# Designing a minibinder against nucleoside 2-deoxyribosyltransferase

The target was nucleoside 2-deoxyribosyltransferase from Bacillota.

Target sequence: MKFYIASGLQNHEQVRSLAKLLKNSGWTHTYDWTSLLYDRTSHVSEKTTDIETLRHIGEQEYNGVKQADVVIILTPQGRGTHTEFGMAIALGKIIYLCHEDDTYFKCDDNTSAFYWLPEVKHLIGNTDYIAAQLLKACFHPHLKA

Starting binder sequence: SKRILELLEELEKEFDEDGQKYIRKMIKLAKELENGEIDPEEALEKFLDVLVEFAEETSDKGKGSSENISELMIIYAALYEEAQQQ

This is the structural model for those sequences.
């Protein structure tokens, strides 16, 4: 199973934790955008980089979504996260919208009509629960020779 | 197989009493698989059910031990790989 995780930059530690669990289970991370926090002079952000670097980042993240079987929206905050969510919907990806509590899953100002599309599945829980549920929900018995 | 069972038995020593009940469920599944009482697909599916139960309990207690569940994920991957070779 190939996966991409869309989330805000401030949530990079949870993204790394979830990615580690899924990779340990045999899943493939299509693009780890959190790697930018270690591959440059410590703490690179979009606010401190040039347009050419931003274009490259955009291309990498777009290709990461395109190559994924499953797109995981880990806390739906920020412009980039919602852009990738929209790409995942339009590309017909398997989509899990995830958060630790029900903040985004009530009929109030924190939700969006797009979170409630039939193809958008919801998971509420911590990182371990989200990882375990993803493995169970995406289990495909391709064990025949 | 025997390798999966050995890994689970070593992990049992590292888990607390609450975690050990889930490891013992997984050990039972590994023995049933080795004895031919269940097939590899059934063993994997039941292993995932136990994994979800473990994650739910640690979530309820507010203690996410991603190191413990990470080891179980590695064992799941090894079991999956063995099943694909049959």
């Amino acid at each position: 199973m190939k996966f991409y995780i869309a989330s805000g930059l401030q949530n990079h530690e949870q993204v790394r934790s979830l990615a580690k669990l899924l990779k340990n289970s045999g899943w493939t991370h299509t693009y780890d955008w959190t790697s930018l926090l270690y591959d440059r002079t410590s703490h690179v952000s979009e606010k401190t980089t040039d347009i050419e670097t931003l274009r490259h980042i955009g291309e990498q993240e777009y290709n990461g979504v395109k190559q994924a079987d499953v797109v995981i929206i880990l806390t739906p905050q920020g412009r980039g996260t919602h852009t990738e969510f929209g790409m995942a919907i339009a590309l017909g990806k398997i989509i899990y919208l995830c958060h630790e509590d029900d903040t985004y899953f009530k009929c109030d100002d924190n939700t969006s009509a797009f979170y409630w599309l039939p193809e958008v599945k919801h998971l509420i829980g911590n990182t371990d629960y989200i990882a375990a549920q993803l493995l169970k929900a995406c289990f495909h018995p391709h064990l025949k020779a | 197989s025997k390798r999966i069972l050995e890994l689970l038995e070593e992990l049992e020593k590292e888990f607390d009493e609450d975690g050990q009940k889930y490891i013992r469920k997984m050990i039972k599944l590994a023995k049933e698989l080795e004895n031919g009482e269940i097939d590899p697909e059934e063993a994997l599916e039941k292993f995932l059910d136990v994994l979800v139960e473990f994650a739910e309990e640690t979530s309820d207690k507010g203690k996410g031990s991603s190191e413990n569940i990470s080891e179980l994920m590695i064992i799941y991957a090894a079991l999956y790989e063995e099943a694909q070779q049959q």

All structures and outcomes here were computed, with no affinity measurements to support them.

## Design 1

Four binder mutations, leucine 51 to phenylalanine, serine 59 to histidine, serine 70 to glutamate and alanine 77 to asparagine, were predicted to be very harmful. On helix 3, Phe51 only grazed target Ala132, while His59 packed against target Gly125 and Asn126. On helix 4, Glu70 reached target Lys20 and Leu21, and Asn77 still touched target Ser25. All four side chains grew, so crowding was possible, but the contacts revealed no culprit.

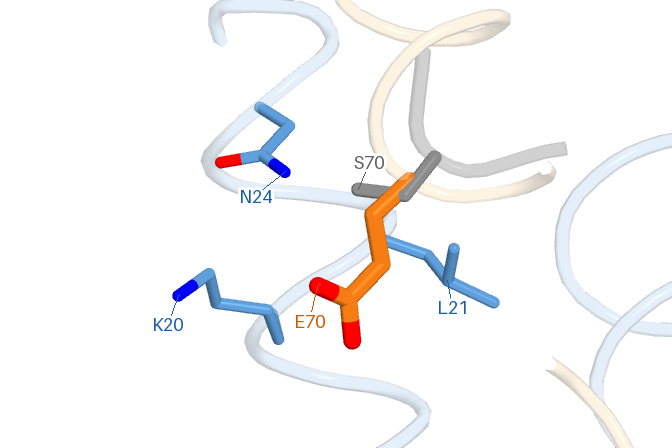
Serine 70 to glutamate near target Lys20, Leu21 and Asn24, with the old side chain gray, the new one orange and target residues blue. The close-ups each come from a single predicted structure, whose polar contacts are dashed; the text counts only contacts that most of the models share.

## Design 2

Changing aspartate 49 to proline and glutamine 84 to glutamate gave a design far inferior by the score. No reliable binding arrangement emerged. Binder Asp49 had formed a salt bridge with target Lys136, whereas Gln84 had only brushed target His142 and Leu143. Proline was the likelier cause, since it removes that charge and, lacking a backbone amide hydrogen, tends to disrupt helices.

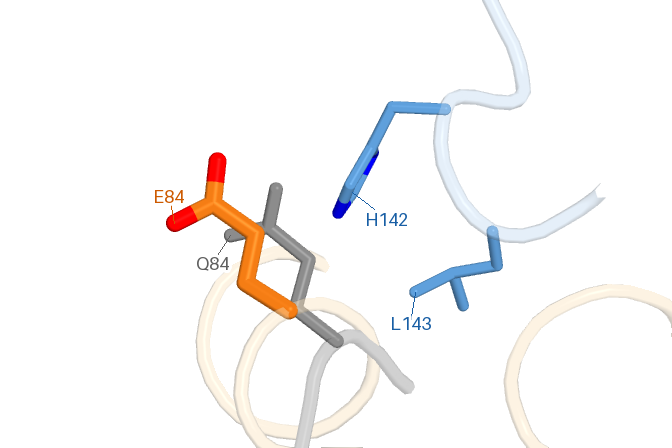
Glutamine 84 to glutamate near target His142 and Leu143.

## Design 3

With glutamate 10 to lysine, glutamate 45 to asparagine, glutamate 56 to lysine and methionine 73 to phenylalanine, the modelled interaction became stronger, making this the current lead. Binder Phe73 kept methionine's contacts with target Ser25, Ala131 and Leu135, and exchanged target Asn24 for Leu21 and Ala132, a largely nonpolar patch suited to an aromatic ring. Asn45 and Lys56 retained packing on target Phe139 and Tyr129, respectively, and Lys10 lay outside the interface. Binder Ser59 and Lys63 also gained hydrogen bonds to target Asn126. No single mutation could be credited.

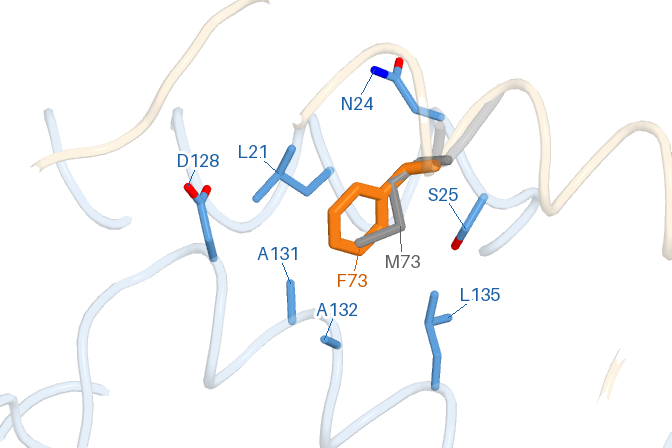
Methionine 73 to phenylalanine among target Leu21, Ser25, Ala131, Ala132 and Leu135.

## Design 4

Asparagine 45 to tyrosine, serine 65 to asparagine, isoleucine 69 to histidine and phenylalanine 73 to leucine were together expected to hurt badly. Binder Tyr45 added packing on target Lys136, and both Asn65 and His69 hydrogen-bonded to target Asp128. Leu73, however, no longer reached target Ala131 or Ala132, and binder Glu67 lost its salt bridge with target Lys20. The new polar contacts may not have compensated for poorer filling of the nonpolar patch.

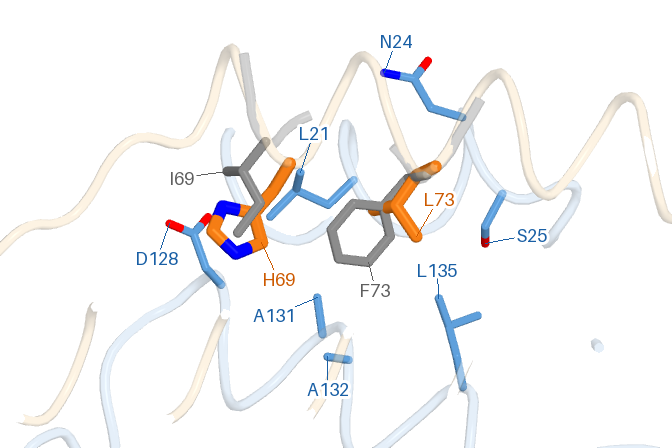
Phenylalanine 73 to leucine and isoleucine 69 to histidine near target Leu21, Asp128, Ala131, Ala132 and Leu135.

## Design 5

The combination of lysine 63 to isoleucine, serine 66 to aspartate, isoleucine 74 to threonine and glutamine 84 to isoleucine was predicted to be harmless but no improvement, and was not kept. Binder loop residue 63 bonded to target Asn126 through the backbone, which probably explained its tolerance of a new side chain. Asp66 remained marginal to target Asp128. Thr74 loosened its contact with target Asn24, while Ile84 gained packing on target Leu143.

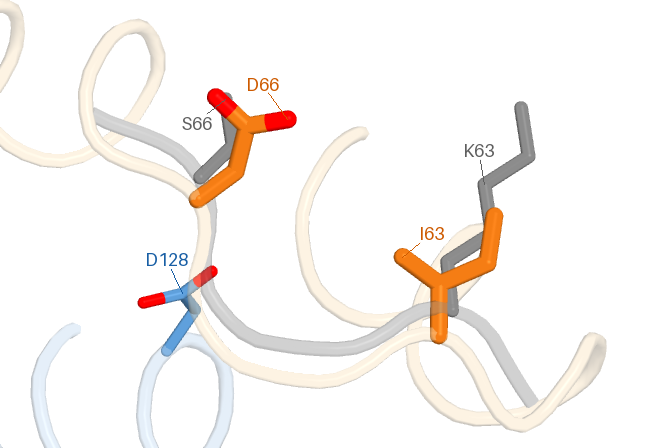
Lysine 63 to isoleucine and serine 66 to aspartate, with target Asp128.

## Design 6

After asparagine 45 to glutamine, glycine 64 to tyrosine, serine 65 to histidine and phenylalanine 73 to methionine, the modelled interaction was essentially unchanged, and the current lead stood. Binder Gln45 only skimmed target Phe139, and Tyr64 found no steady partner. His65 lost a hydrogen bond to target Asp128, but Ser66 gained one. Unlike leucine, Met73 covered target Ala131 and Ala132, suggesting that reach mattered more here than aromaticity.

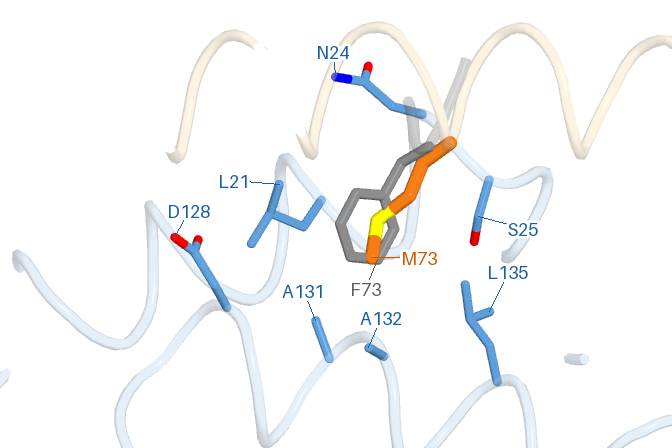
Phenylalanine 73 to methionine among target Leu21, Asn24, Ala131, Ala132 and Leu135.

## Design 7

Leucine 51 to asparagine, alanine 55 to leucine, alanine 83 to valine and glutamine 84 to aspartate left the binder far inferior by the score. The complex could not be modelled with confidence. Binder Ala55 had fitted against target Asp128 and Tyr129, where leucine may have been too bulky. Leu51 had hardly touched the target, but a polar replacement could have disturbed the binder's own packing. Positions 83 and 84 had been peripheral.

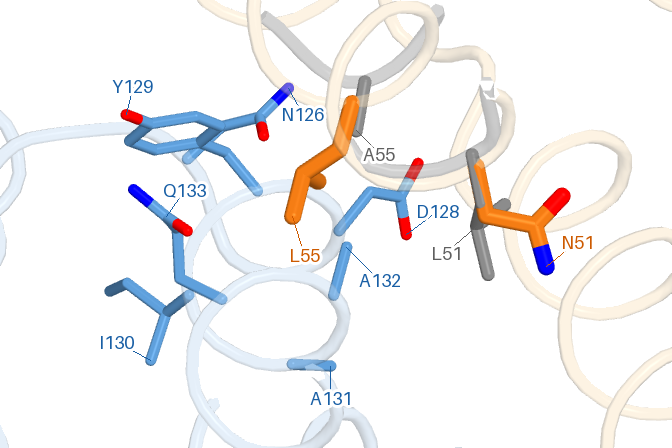
Alanine 55 to leucine and leucine 51 to asparagine, overlaid on the earlier pose near target Asp128, Tyr129 and Ala132.

## Design 8

The modelled interaction grew much weaker with valine 52 to asparagine, lysine 56 to tyrosine, isoleucine 74 to leucine and glutamine 84 to leucine. Binder Tyr56 and Leu74 kept their partners, target Tyr129 and Asn24, and Leu84 packed on target Leu143. Val52, in the middle of helix 3, had packed on target Ala132, Gln133 and Lys136, and asparagine added hydrogen bonds there. Burying an amide means stripping away its water, a cost those bonds may not have repaid.

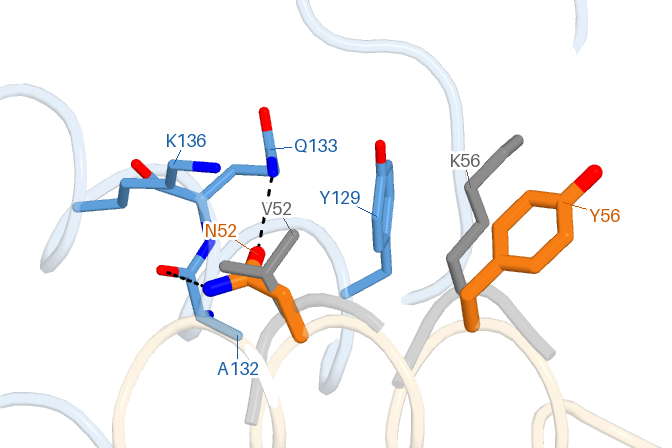
Valine 52 to asparagine and lysine 56 to tyrosine against target Tyr129, Ala132, Gln133 and Lys136.

## Design 9

Glutamate 41 to glutamine, aspartate 49 to asparagine, serine 59 to alanine and phenylalanine 73 to alanine were expected to hurt severely. The binder settled in a different pose. Gln41 left target Pro141, neutral Asn49 lost the salt bridge to target Lys136, and Ala59 lost the hydrogen bond to target Asn126. Ala73 abandoned the nonpolar patch for target Lys136. Removing several anchors at once probably freed the binder to move.

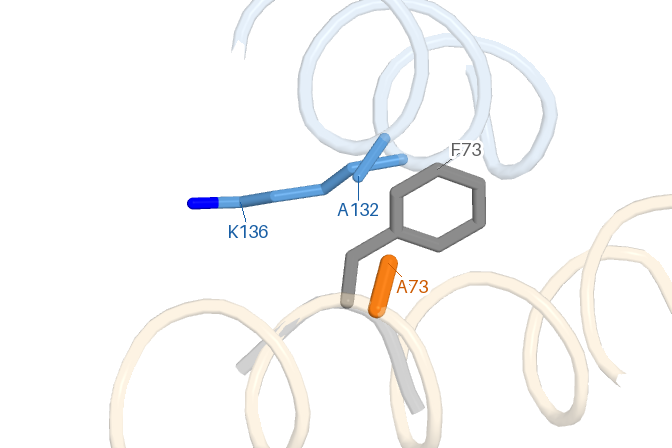
Phenylalanine 73 to alanine near target Ala132 and Lys136, with the old binder overlaid on the new pose.

## Design 10

Together, glutamate 41 to glutamine, aspartate 49 to glutamate, leucine 51 to valine and alanine 83 to glutamine were predicted to be strongly harmful. Binder Glu49 kept the negative charge yet failed to engage target Lys136, hinting that side-chain length mattered too. Gln41 slipped off target Pro141, and binder Leu44, Asn45 and Leu48 all lost target Phe139, so the start of helix 3 appeared to disengage. Val51 and Gln83 added no contacts.

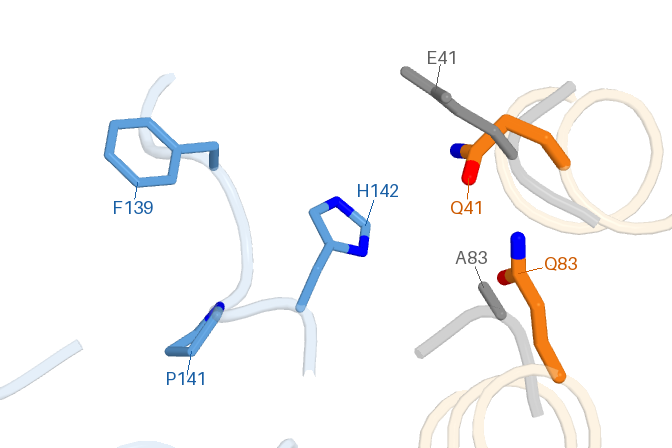
Glutamate 41 to glutamine and alanine 83 to glutamine, with target Phe139, Pro141 and His142.

## Design 11

Serine 70 to isoleucine with alanine 83 to histidine was expected neither to help nor to hurt, and was set aside. Both positions lay on binder helix 4, where Ile70 only grazed target Leu21 and Asp128, and His83 had no lasting target contact. The added hydrophobic bulk at position 70 apparently found little to pack against.

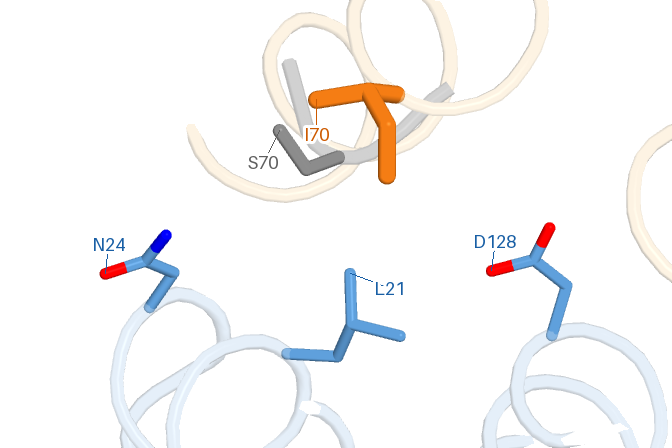
Serine 70 to isoleucine near target Leu21, Asn24 and Asp128.

## Design 12

A design carrying alanine 55 to lysine, lysine 56 to glutamine, glutamate 67 to phenylalanine and isoleucine 69 to alanine was markedly inferior by the score. Its placement on the target was uncertain. Binder Ala55 and Lys56 had rested on target Tyr129, Ile69 on target Asp128, and Glu67 had paired with target Lys20. That salt bridge had been dispensable in design 6, so crowding at position 55 or lost packing at 69 seemed likelier causes.

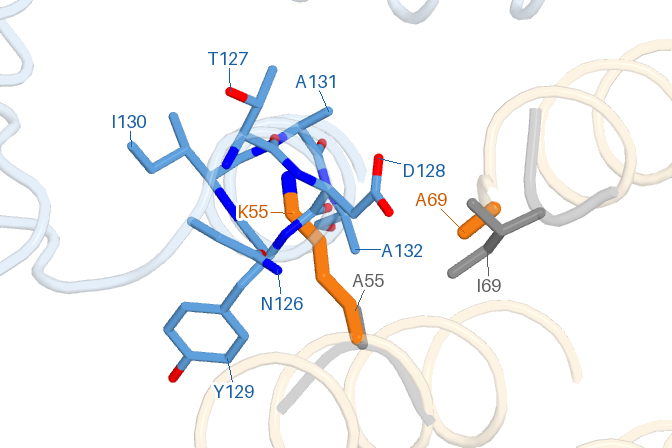
Alanine 55 to lysine and isoleucine 69 to alanine, overlaid on the earlier pose near target Asp128 and Tyr129.

## Design 13

Serine 59 to asparagine and serine 65 to asparagine were jointly expected to help, and this design became the current lead. On helix 3, binder Asn59 preserved the hydrogen bond to the backbone of target Asn126 and extended its packing to target Tyr129. In the following loop, Asn65 gave up serine's hydrogen bond to target Asp128. The longer polar side chain at 59 was thus the more plausible source of the gain, although it was not tested alone.

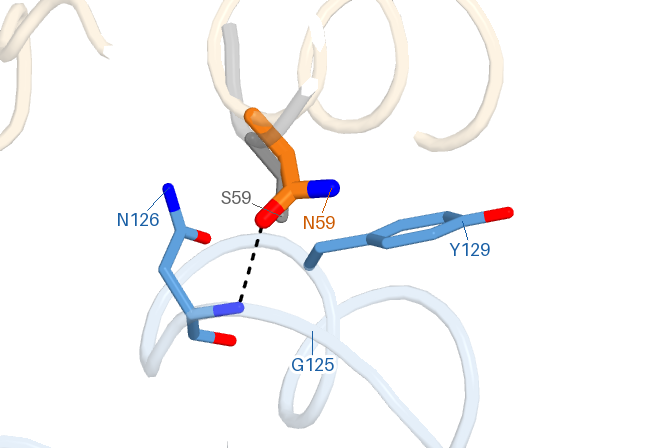
Serine 59 to asparagine beside target Gly125, Asn126 and Tyr129.

## Design 14

Serine 66 to aspartate and isoleucine 74 to threonine left the modelled interaction about as strong as before, and were not retained. As in design 5, binder Asp66 only brushed target Asp128, and the smaller Thr74 lost most of its contact with target Asn24. Neither position seemed to carry much of the interface.

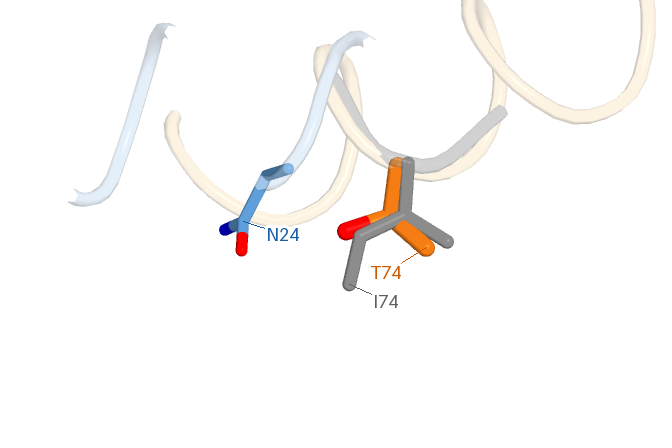
Isoleucine 74 to threonine beside target Asn24.

## Design 15

Mutating leucine 48 to tryptophan and serine 66 to arginine was predicted to do substantial harm. No dependable complex was obtained. Binder Leu48 had nestled against target Leu135, Lys136 and Phe139, where tryptophan's double ring probably lacked room. Arg66 could also have contributed, although that loop position had been marginal.

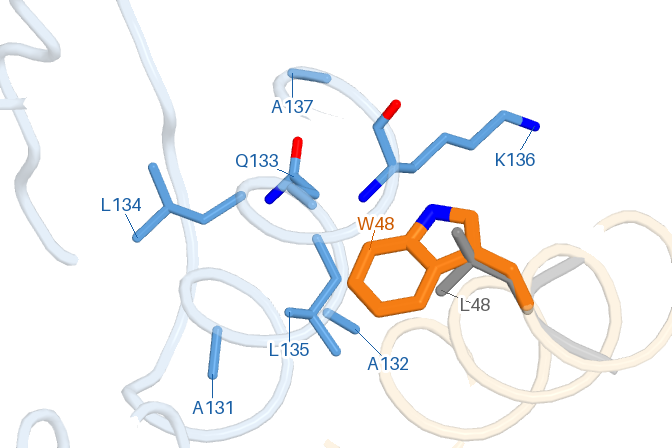
Leucine 48 to tryptophan, overlaid on the earlier pose near target Ala132, Leu135 and Lys136.

## Design 16

Leucine 7 to alanine, proline 40 to alanine, alanine 77 to glycine and glutamine 84 to glutamate produced a design superior by the score, which became the current lead. Binder positions 7 and 40 made no steady target contact, Gly77 retained only a light touch on target Ser25, and Glu84 skimmed target His142 and Leu143. Elsewhere, binder Glu41 gained packing on target Phe139, while Asn45 and Lys63 gained hydrogen bonds to target Lys136 and Asn126, respectively. The benefit may have been indirect, through a reseating of the helices. Glu84's presence here also pointed to proline as the problem in design 2.

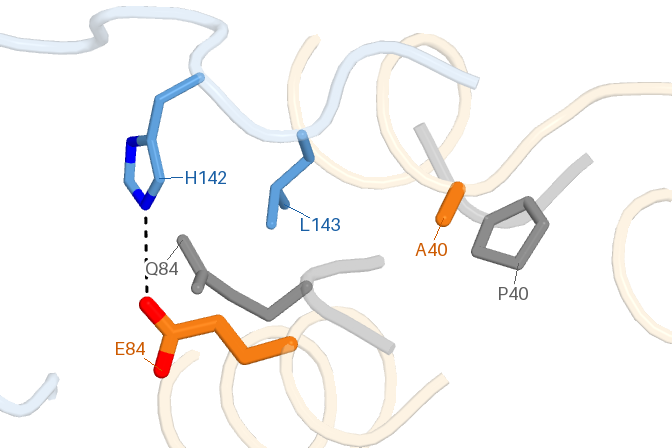
Glutamine 84 to glutamate and proline 40 to alanine, with target His142 and Leu143.

## Design 17

The pair serine 66 to aspartate and glutamine 86 to asparagine was predicted to be neutral, leaving the current lead in place. Binder Asp66 again hardly met target Asp128, and the terminal Asn86 only brushed target Lys144. Such fringe contacts probably counted for little.

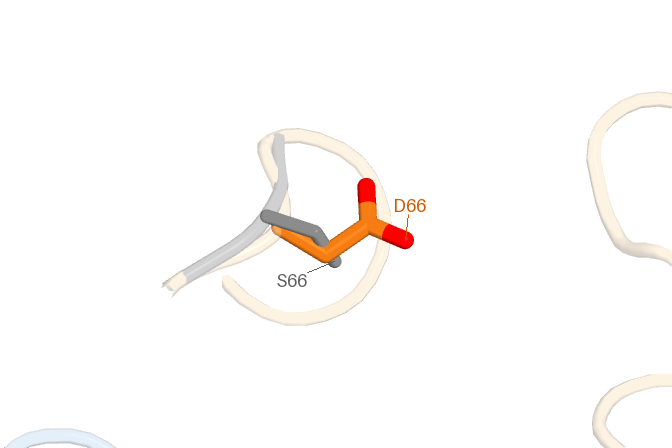
Serine 66 to aspartate, with no target residue close enough to be drawn.

## Design 18

With glutamate 41 to glutamine, aspartate 49 to valine, alanine 55 to arginine and isoleucine 69 to lysine, the modelled interaction became far weaker. No trustworthy pose remained. Valine could not replace the salt bridge from binder Asp49 to target Lys136, and arginine probably overcrowded the site beside target Tyr129. The mutations also altered binder Glu41, which had packed on target Phe139 and Pro141, and Ile69, which had packed on target Asp128, so blame could not be assigned singly.

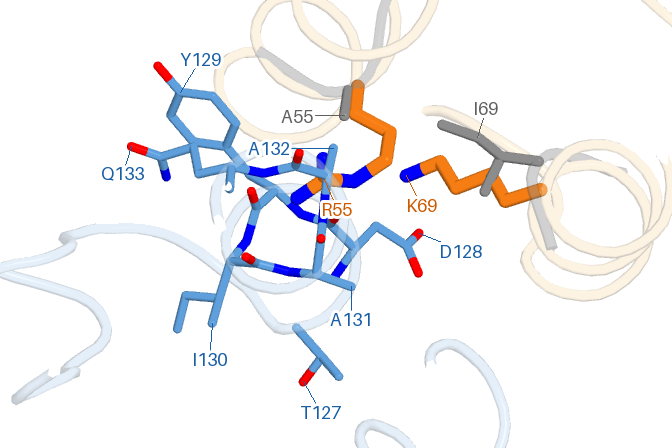
Alanine 55 to arginine and isoleucine 69 to lysine, overlaid on the earlier pose near target Asp128, Tyr129 and Ala132.

## The final design

Design 16 was the best overall, combining the mutations of designs 3, 13 and 16. It was far superior to the starting binder by the score, and its interface was predicted with confidence.

Final binder sequence: SKRILEALEKLEKEFDEDGQKYIRKMIKLAKELENGEIDAEEALNKFLDVLVEFAKETNDKGKGNSENISELFIIYGALYEEAEQQ

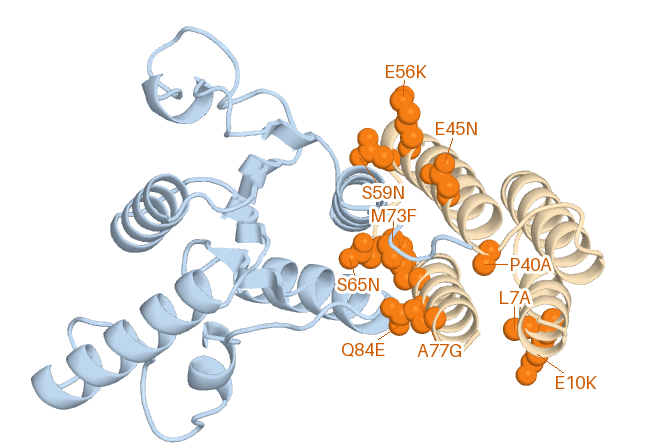
The final complex, with the target pale blue, the binder pale orange and side chains that differ from the start as orange spheres.

## What the target wanted

The predictions favored binder helices 3 and 4 lying against the target helix that includes Asp128 to Lys136. Nonpolar side chains of fitting size carried the center: Leu44 and Leu48 on target Phe139, Val52 on target Ala132, small Ala55 on target Tyr129, and Ile69 on target Asp128. Position 73 suited phenylalanine or methionine, both able to span target Leu21, Ala131, Ala132 and Leu135.

The favored polar anchors were binder Asp49 and Asn45 on target Lys136, and binder Asn59 on target Asn126. Binder positions 63, 66, 74 and 84 tolerated more variety.

The predictions argued against enlarging binder residue 48 or 55, making 52 polar, putting leucine or alanine at 73, and replacing Glu41, Asp49, Leu51 or Ile69. Because mutations came in groups, these preferences remained inferences.